# Designing a minibinder against a Wolinella succinogenes rhodanese-domain protein

The target is a rhodanese domain-containing protein from Wolinella succinogenes. Its binding site combines helical surfaces with loops and offers hydrophobic side chains, charged groups and exposed backbone. All structures and binding effects described here are computed predictions, not measurements.

Target sequence: MRGWKSLFGVVVMTLGLQAQTLELGSYLERFDYKEREEMKIKLAEALALYEAGEAEILDIRFQEEWEVWRLGFGKHIPLPELPGRLGELDKKRLIITICPHYDRALMARLYLVTQGFKARYLSDGMLGMVGYLRGANAKEFLEEIKR

Starting binder, 94 residues: MKEELEEIKEEIEDLIEEIEANEDKDLDEDFYKRAKKVMKKAHDLIKEYSDDDDFPYFRTGPNPEGLKKIDDPEVLLVYAYTLIDGLEELIEEQ

A model of the two together, with the target as the first chain:
């Protein structure tokens, strides 16, 4: 029993450790149709989850981009700094990564998933968010998240 | 004035078209100088006509001085769309 239980325990512990951190190859081996859909999130759902306090929105642009223009809500961690600043993120919340389009956001999302976070990237990007959050829409949303 | 806001909005829209059409054309240093000048003019007009720091445009912290240091079409594009939104909201209030 010790040998078989030890082997089974090692498999369970290995799976538990890989649930905290996951090699990229292992993530790819588990990739399926569900993951292909769930890796992305669209604007309306992303903002609804953020408003409900169920998601964090994470801007991963460079510091100088953030100093020119910023979303006005959420967190900012430049992509090169993300590995050293994971402690600023809440594993109980969905992390929604964002950049102007989606290429850097996709990279950040993949990394976060390998580190045990629930993460999706905003497929609409900041360019989509700017067009959505304007006029009365922006005013109402920004008032809701202040409460 | 509304006519002035409409004119600068058209200039920003033209810049957006140039950026988005230009996957195969180099955007050069002269383009970036021109674009940044137009965007700063738009920013200054929004500031002049909004009367209020609480105008939603300003919550994105738009910084045309910081923009001068960056020759990147994606940075310009985000800023340009934000300018369009600010100009449109302001035109609607006029």
């Amino acid at each position: 029993m010790r040998g078989w239980k030890s082997l089974f325990g090692v498999v369970v512990m290995t799976l538990g450790l890989q649930a905290q951190t996951l090699e990229l190859g292992s993530y790819l081996e588990r990739f399926d149709y569900k993951e292909r859909e769930e890796m992305k999130i669209k604007l309306a759902e992303a903002l609804a989850l953020y408003e409900a306090g169920e998601a964090e929105i994470l801007d991963i642009r460079f510091q100088e981009e953030w100093e020119v223009w910023r979303l006005g809500f959420g967190k900012h961690i430049p992509l090169p700094e993300l590995p050293g600043r994971l402690g600023e993120l809440d594993k109980k919340r969905l992390i929604i990564t964002i950049c102007p389009h989606y290429d850097r956001a996709l990279m950040a999302r993949l990394y976060l998933v390998t580190q045990g976070f629930k993460a999706r990237y905003l497929s609409d990007g900041m360019l989509g968010m700017v067009g959505y959050l304007r006029g009365a829409n922006a005013k109402e949303f920004l008032e809701e998240i202040k409460r | 004035m509304k006519e002035e806001l409409e004119e600068i909005k058209e200039e920003i829209e033209d810049l957006i078209e140039e950026i988005e059409a230009n996957e195969d054309k180099d955007l050069d240093e002269d383009f970036y100088k021109r674009a940044k000048k137009v965007m700063k003019k738009a920013h200054d007009l929004i500031k002049e006509y909004s009367d209020d720091d609480d105008f939603p445009y300003f919550r994105t912290g738009p910084n045309p001085e910081g923009l001068k240091k960056i020759d990147d079409p994606e940075v310009l594009l985000v800023y340009a769309y934000t300018l369009i939104d600010g100009l449109e909201e302001l035109i609607e209030e006029q």

The starting binder faces the target with helix 3, helix 4 and the loop between them. Each variant makes its substitutions in the running best binder and is compared with it.

## The loop and helix 3

The first variant puts phenylalanine in place of Pro62 and serine in place of Ile70, and predicted binding is improved. Where proline only grazed target Val68, the aromatic ring lies against target Val68 and Trp69. Ser70 gives up isoleucine's contact with target Glu64, and binder Leu67 leaves target Val68. Better cover of the hydrophobic patch probably outweighs these losses, though neither substitution is tested alone. Both carry forward.

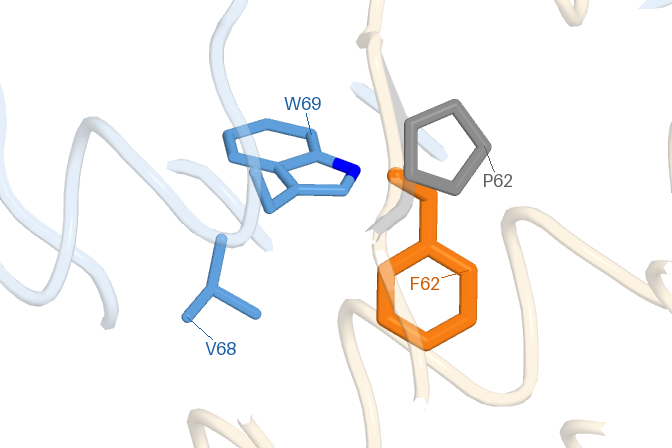
Phenylalanine in place of Pro62 near target Val68 and Trp69, with the old side chain gray, the new one orange and target residues blue. Here and below, any dashes link polar atoms that lie close in one sampled model; only those that persist from model to model count as bonds in the text.

With valine in place of Thr60 and aspartate in place of Glu88, the modelled interaction gets much weaker. Valine still rests on target Trp69, but the backbone hydrogen bond to target Arg70 passes to binder Gly61. Asp88 loses the salt bridge to target Arg134, plausibly because it is too short for the gap. The running best is unchanged.

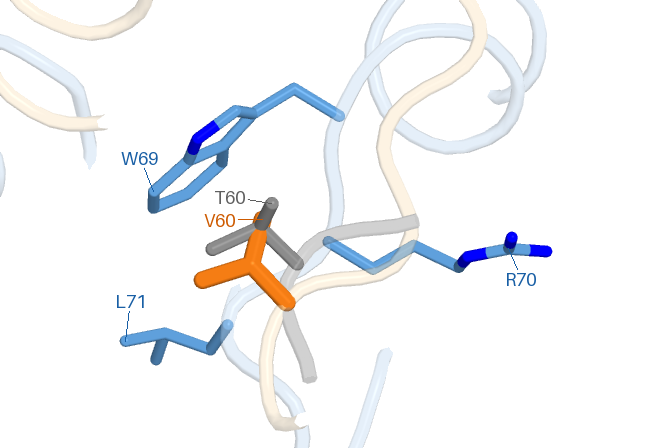
Valine in place of Thr60, with target Trp69, Arg70 and Leu71.

Tyrosine in place of Arg59, with methionine in place of Gly66, ranks far worse. Arginine hydrogen-bonded to the backbone of target Leu71 and lay against target Leu71, Gly72 and Leu142, whereas tyrosine merely brushes target Val130. Binder Thr60 also loses its backbone bond. Met66 gains contact with target Val68, which apparently cannot make up for a loosened helix 3.

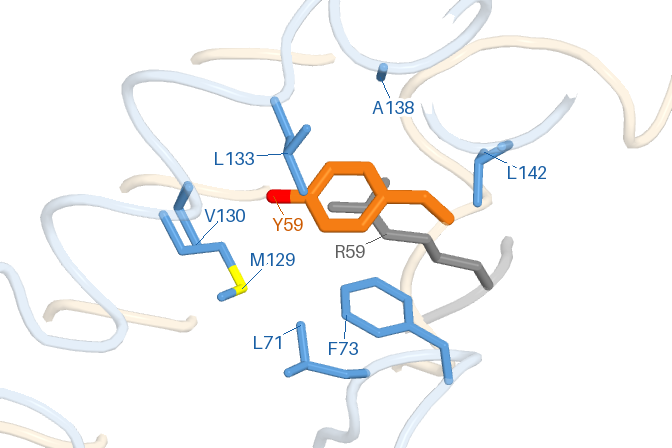
Tyrosine in place of Arg59, with target residues including Leu71, Val130 and Leu142.

## Helix 4 and the approach to helix 3

Isoleucine in place of Val78 and glutamine in place of Glu89 are together predicted to be advantageous. Isoleucine keeps valine's contacts with target Trp69, Met126 and Leu127, and its extra carbon extends the packing to target Pro100. Gln89 gives up a salt bridge to target Lys139. Fuller hydrophobic packing is the likelier source of the gain, and both substitutions join the running best.

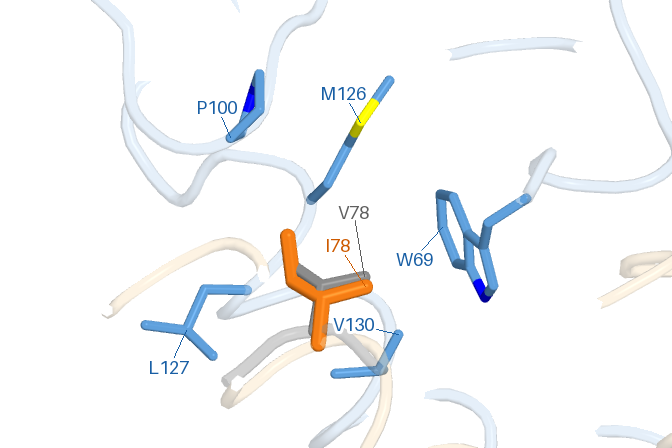
Isoleucine in place of Val78, among target Trp69, Pro100, Met126, Leu127 and Val130.

Serine in place of Asp54, combined with alanine in place of Tyr57, is predicted to destabilize the complex greatly. Neither original residue had a lasting target contact, and the serine only skims target Lys139. Binder Arg59 does slip off target Gly72, but the contacts do little to explain so large a drop.

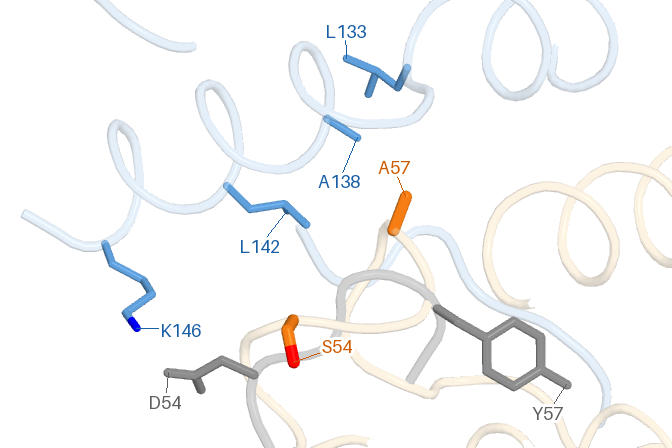
Serine in place of Asp54 and alanine in place of Tyr57, with target Leu133, Ala138, Leu142 and Lys146.

Predicted binding is sharply reduced by arginine in place of Tyr81 and glycine in place of Asp85. Arg81 meets target Val130 more closely than tyrosine did. Glycine, however, loses aspartate's packing on target Arg134 and its hydrogen bond to the backbone of target Gly135. The binder shifts, and its Arg59 loses the bond to target Leu71. Glycine's poor helix propensity and a new charge on a hydrophobic surface could both contribute.

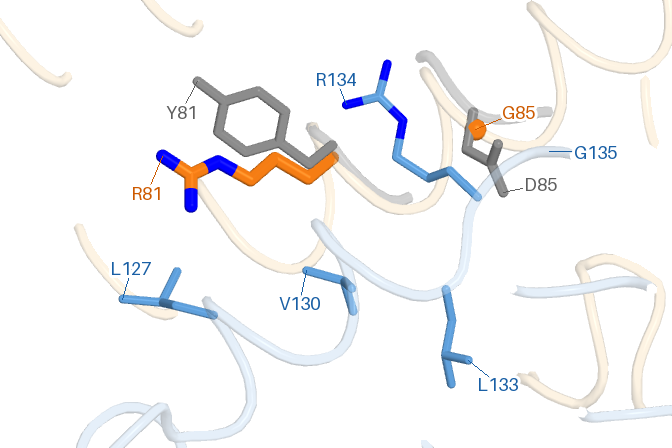
Arginine in place of Tyr81 and glycine in place of Asp85, with target Leu127, Val130, Arg134 and Gly135.

Another variant pairs serine in place of Asp54 with valine in place of Tyr79, and it ranks much worse. Tyrosine spanned target Val68 and Trp69, while the smaller valine reaches only Trp69. The binder moves, stripping its Arg59 of contacts and bringing its Asp72 near the like-charged target Glu65. Lost aromatic bulk is a reasonable suspect, but Ser54 was also present in an earlier weakened variant.

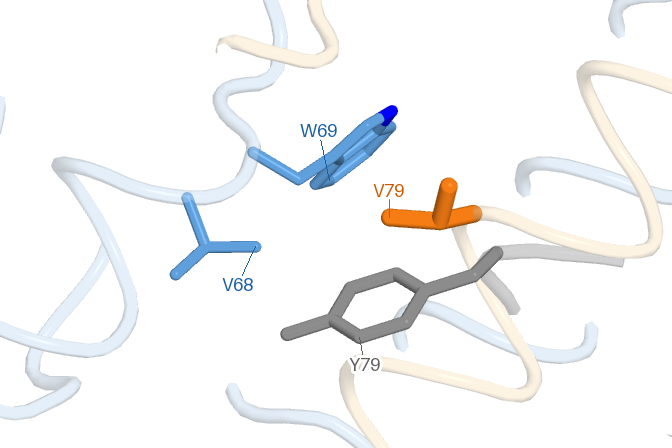
Valine in place of Tyr79, beside target Val68 and Trp69.

Threonine in place of Val75 and valine in place of Thr82 are predicted to be very damaging as a pair. Thr75 largely withdraws from target Pro100. Val82 packs against target Trp69 and Val130 but has no hydroxyl to keep threonine's hydrogen bond to Trp69. Although binder Phe58 gains contacts, binder Arg59 and Thr60 lose some. These similarly sized side chains seem to need their original polarity.

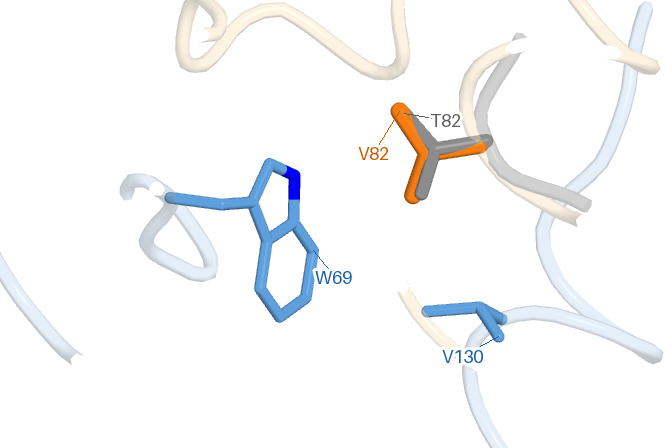
Valine in place of Thr82, with target Trp69 and Val130.

## The two helices around target Trp69

The modelled interaction gets far weaker with leucine in place of Phe58 and threonine in place of Val75. Leucine reaches target Trp69, where phenylalanine had no stable contact, yet binder Arg59 lets go of target Leu71 and Gly72. Thr75 again loosens from target Pro100. That repetition suggests a preference for a nonpolar residue at binder position 75, without isolating it.

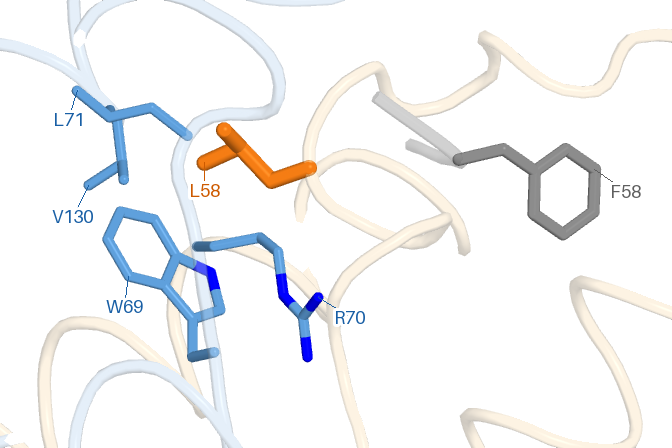
Leucine in place of Phe58 near target Trp69, Arg70, Leu71 and Val130, with the old binder superimposed on the new pose.

Asparagine in place of Ile78, alongside arginine in place of Tyr81, ranks far worse. No reliable binding arrangement emerges, so the new contacts are unknown. Isoleucine sat among target Trp69, Pro100, Met126 and Leu127, where an amide would probably find few hydrogen-bond partners. Arg81, replacing a tyrosine that lightly touched target Leu127 and Val130, may add to the damage.

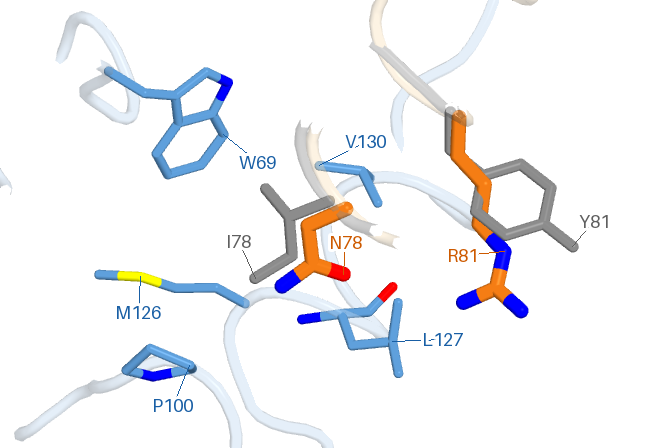
Asparagine in place of Ile78 and arginine in place of Tyr81, with the variant overlaid on the earlier pose near target Trp69, Pro100, Met126, Leu127 and Val130.

With alanine in place of Arg59 and aspartate in place of Glu74, predicted binding is reduced. Alanine loses arginine's packing and its bond to target Leu71, but its backbone hydrogen-bonds to target Gly72. Asp74 bonds to target His101 and packs on it and target Leu127, both of which glutamate only grazed. These new contacts may offset part of the loss.

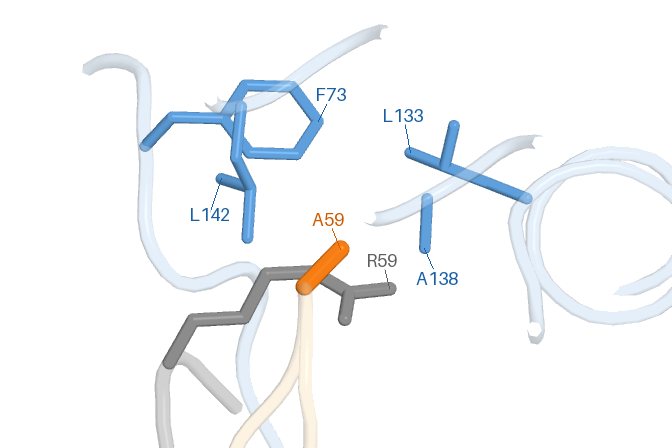
Alanine in place of Arg59 near target Phe73, Leu133, Ala138 and Leu142, with the old binder superimposed on the new pose.

Isoleucine in place of Leu77 and serine in place of Tyr79 are predicted to destabilize the complex severely. Isoleucine, branching closer to the backbone, keeps little of leucine's contact with target Leu127. Serine scarcely reaches target Val68 and Trp69. As with Val79, binder Arg59 loses contacts and binder Asp72 approaches target Glu65, suggesting that tyrosine's bulk helps seat the binder.

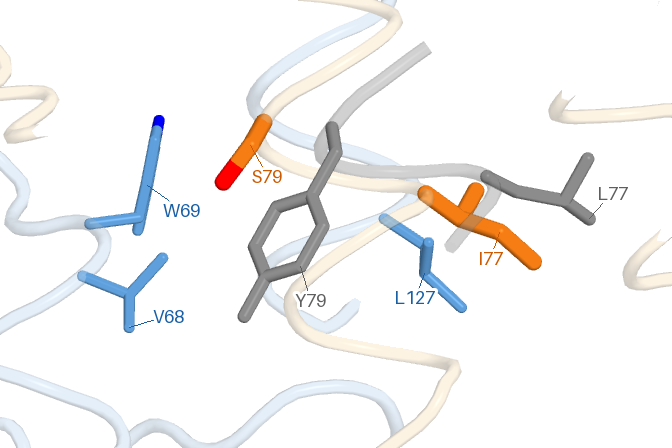
Serine in place of Tyr79 and isoleucine in place of Leu77, with target Val68, Trp69 and Leu127.

## The polar edges of the site

A variant with lysine in place of Arg59 and proline in place of Glu88 ranks much worse. Lysine retains the charge but none of arginine's contacts, so shape and hydrogen bonding probably matter more here than charge alone. Proline removes the salt bridge to target Arg134 and may also distort helix 4.

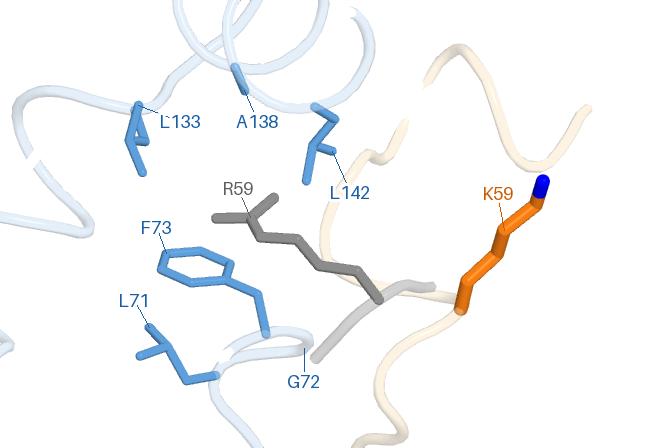
Lysine in place of Arg59, with target residues including Leu71, Gly72 and Leu142.

The modelled interaction gets weaker with glutamine in place of Arg59 and tyrosine in place of Asp85. Glutamine stays against target Leu142 and hydrogen-bonds to the backbone of target Gly72 instead of Leu71. Tyrosine packs on target Arg134 but loses the bond to target Gly135. Both Gln59 and Ala59 keep a hydrogen bond to this target loop, perhaps explaining why their variants fall less than those with tyrosine or lysine.

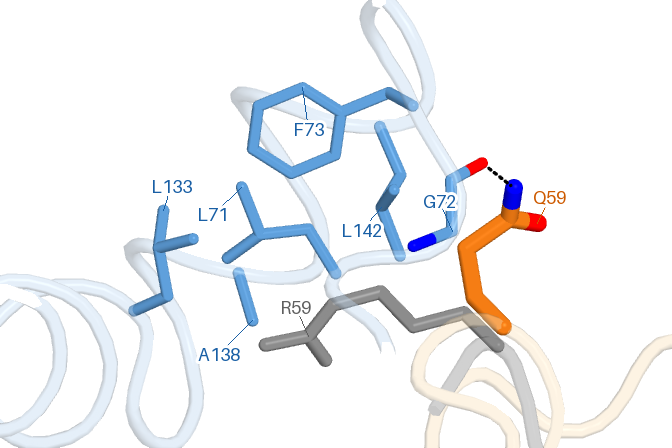
Glutamine in place of Arg59, with target residues including Leu71, Gly72 and Leu142.

Histidine in place of Asn63, with glutamate in place of Asp85, is predicted to be highly damaging. The binder's placement is too uncertain to assign new contacts. Previously, Asn63 made a backbone hydrogen bond with target Val68, and Asp85 engaged target Arg134 and Gly135. Histidine might disturb the binder's loop, or glutamate might be too long for aspartate's spot.

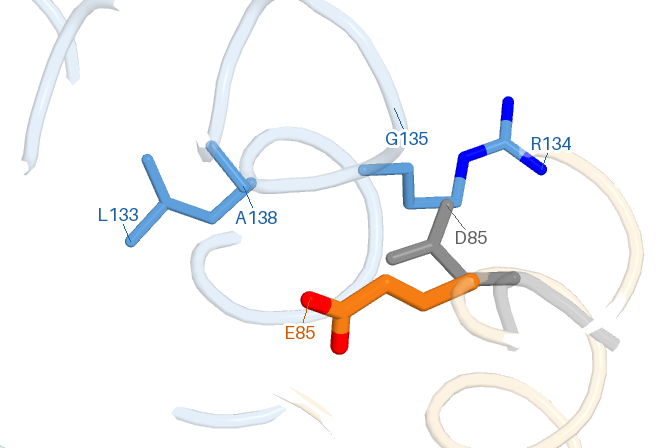
Glutamate in place of Asp85, with target Leu133, Arg134, Gly135 and Ala138.

Predicted binding is greatly reduced with alanine in place of Gly66 and leucine in place of Glu74. Alanine gains contact with target Val68, while leucine loses glutamate's light touch on target Pro100 and His101. Binder Leu77 leaves target Leu127, and binder Arg59 loses its hydrogen bond. Since Met66 also gained contact in a much weaker variant, the loop may need glycine's flexibility.

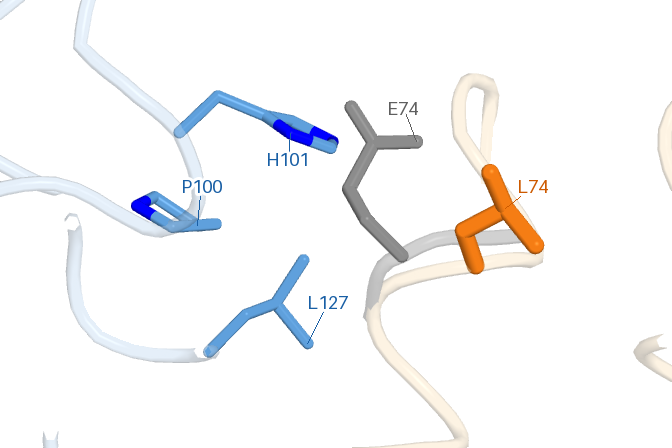
Leucine in place of Glu74, with target Pro100, His101 and Leu127.

## The interface as a whole

The best design overall is the fourth variant, carrying Phe62, Ser70, Ile78 and Gln89. It ranks better than the starting binder, and its interface is predicted with confidence.

Final binder: MKEELEEIKEEIEDLIEEIEANEDKDLDEDFYKRAKKVMKKAHDLIKEYSDDDDFPYFRTGFNPEGLKKSDDPEVLLIYAYTLIDGLEQLIEEQ

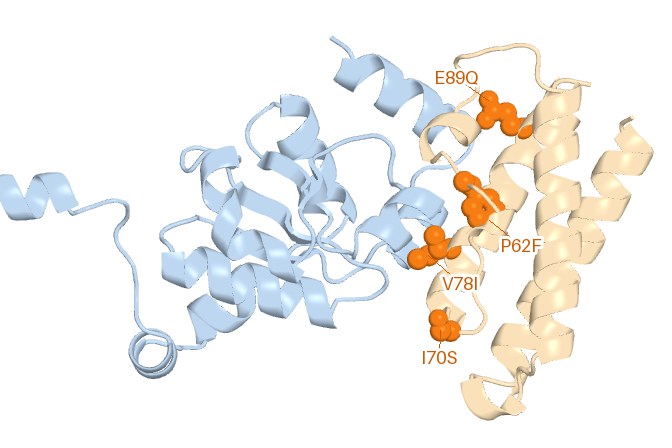
The final complex, with the target pale blue, the binder pale orange and side chains that differ from the start as orange spheres.

Because substitutions come in pairs, preferences at single positions remain inferences. The predictions favor hydrophobic cover around target Trp69. On the binder, that means aromatic rings at 62 and 79 over target Val68 and Trp69, isoleucine at 78 in the hydrophobic center, valine at 75 against target Pro100 and leucine at 77 against target Leu127.

Around this center, the predictions favor precisely placed polar groups. Binder Arg59, Thr60 and Asn63 hydrogen-bond to the backbone of target Leu71, Arg70 and Val68, respectively, and binder Thr82 bonds to target Trp69. Binder Asp85 holds target Arg134 and Gly135, while binder Glu88 has the reach to pair with target Arg134.

The predictions argue against polar residues at binder positions 75 and 78, small ones at 79, arginine at 81, glycine or proline in helix 4, and replacing Gly66. They also discourage buying a local contact at the cost of binder Arg59's hold on the target loop, a loss that recurs in many of the weaker variants.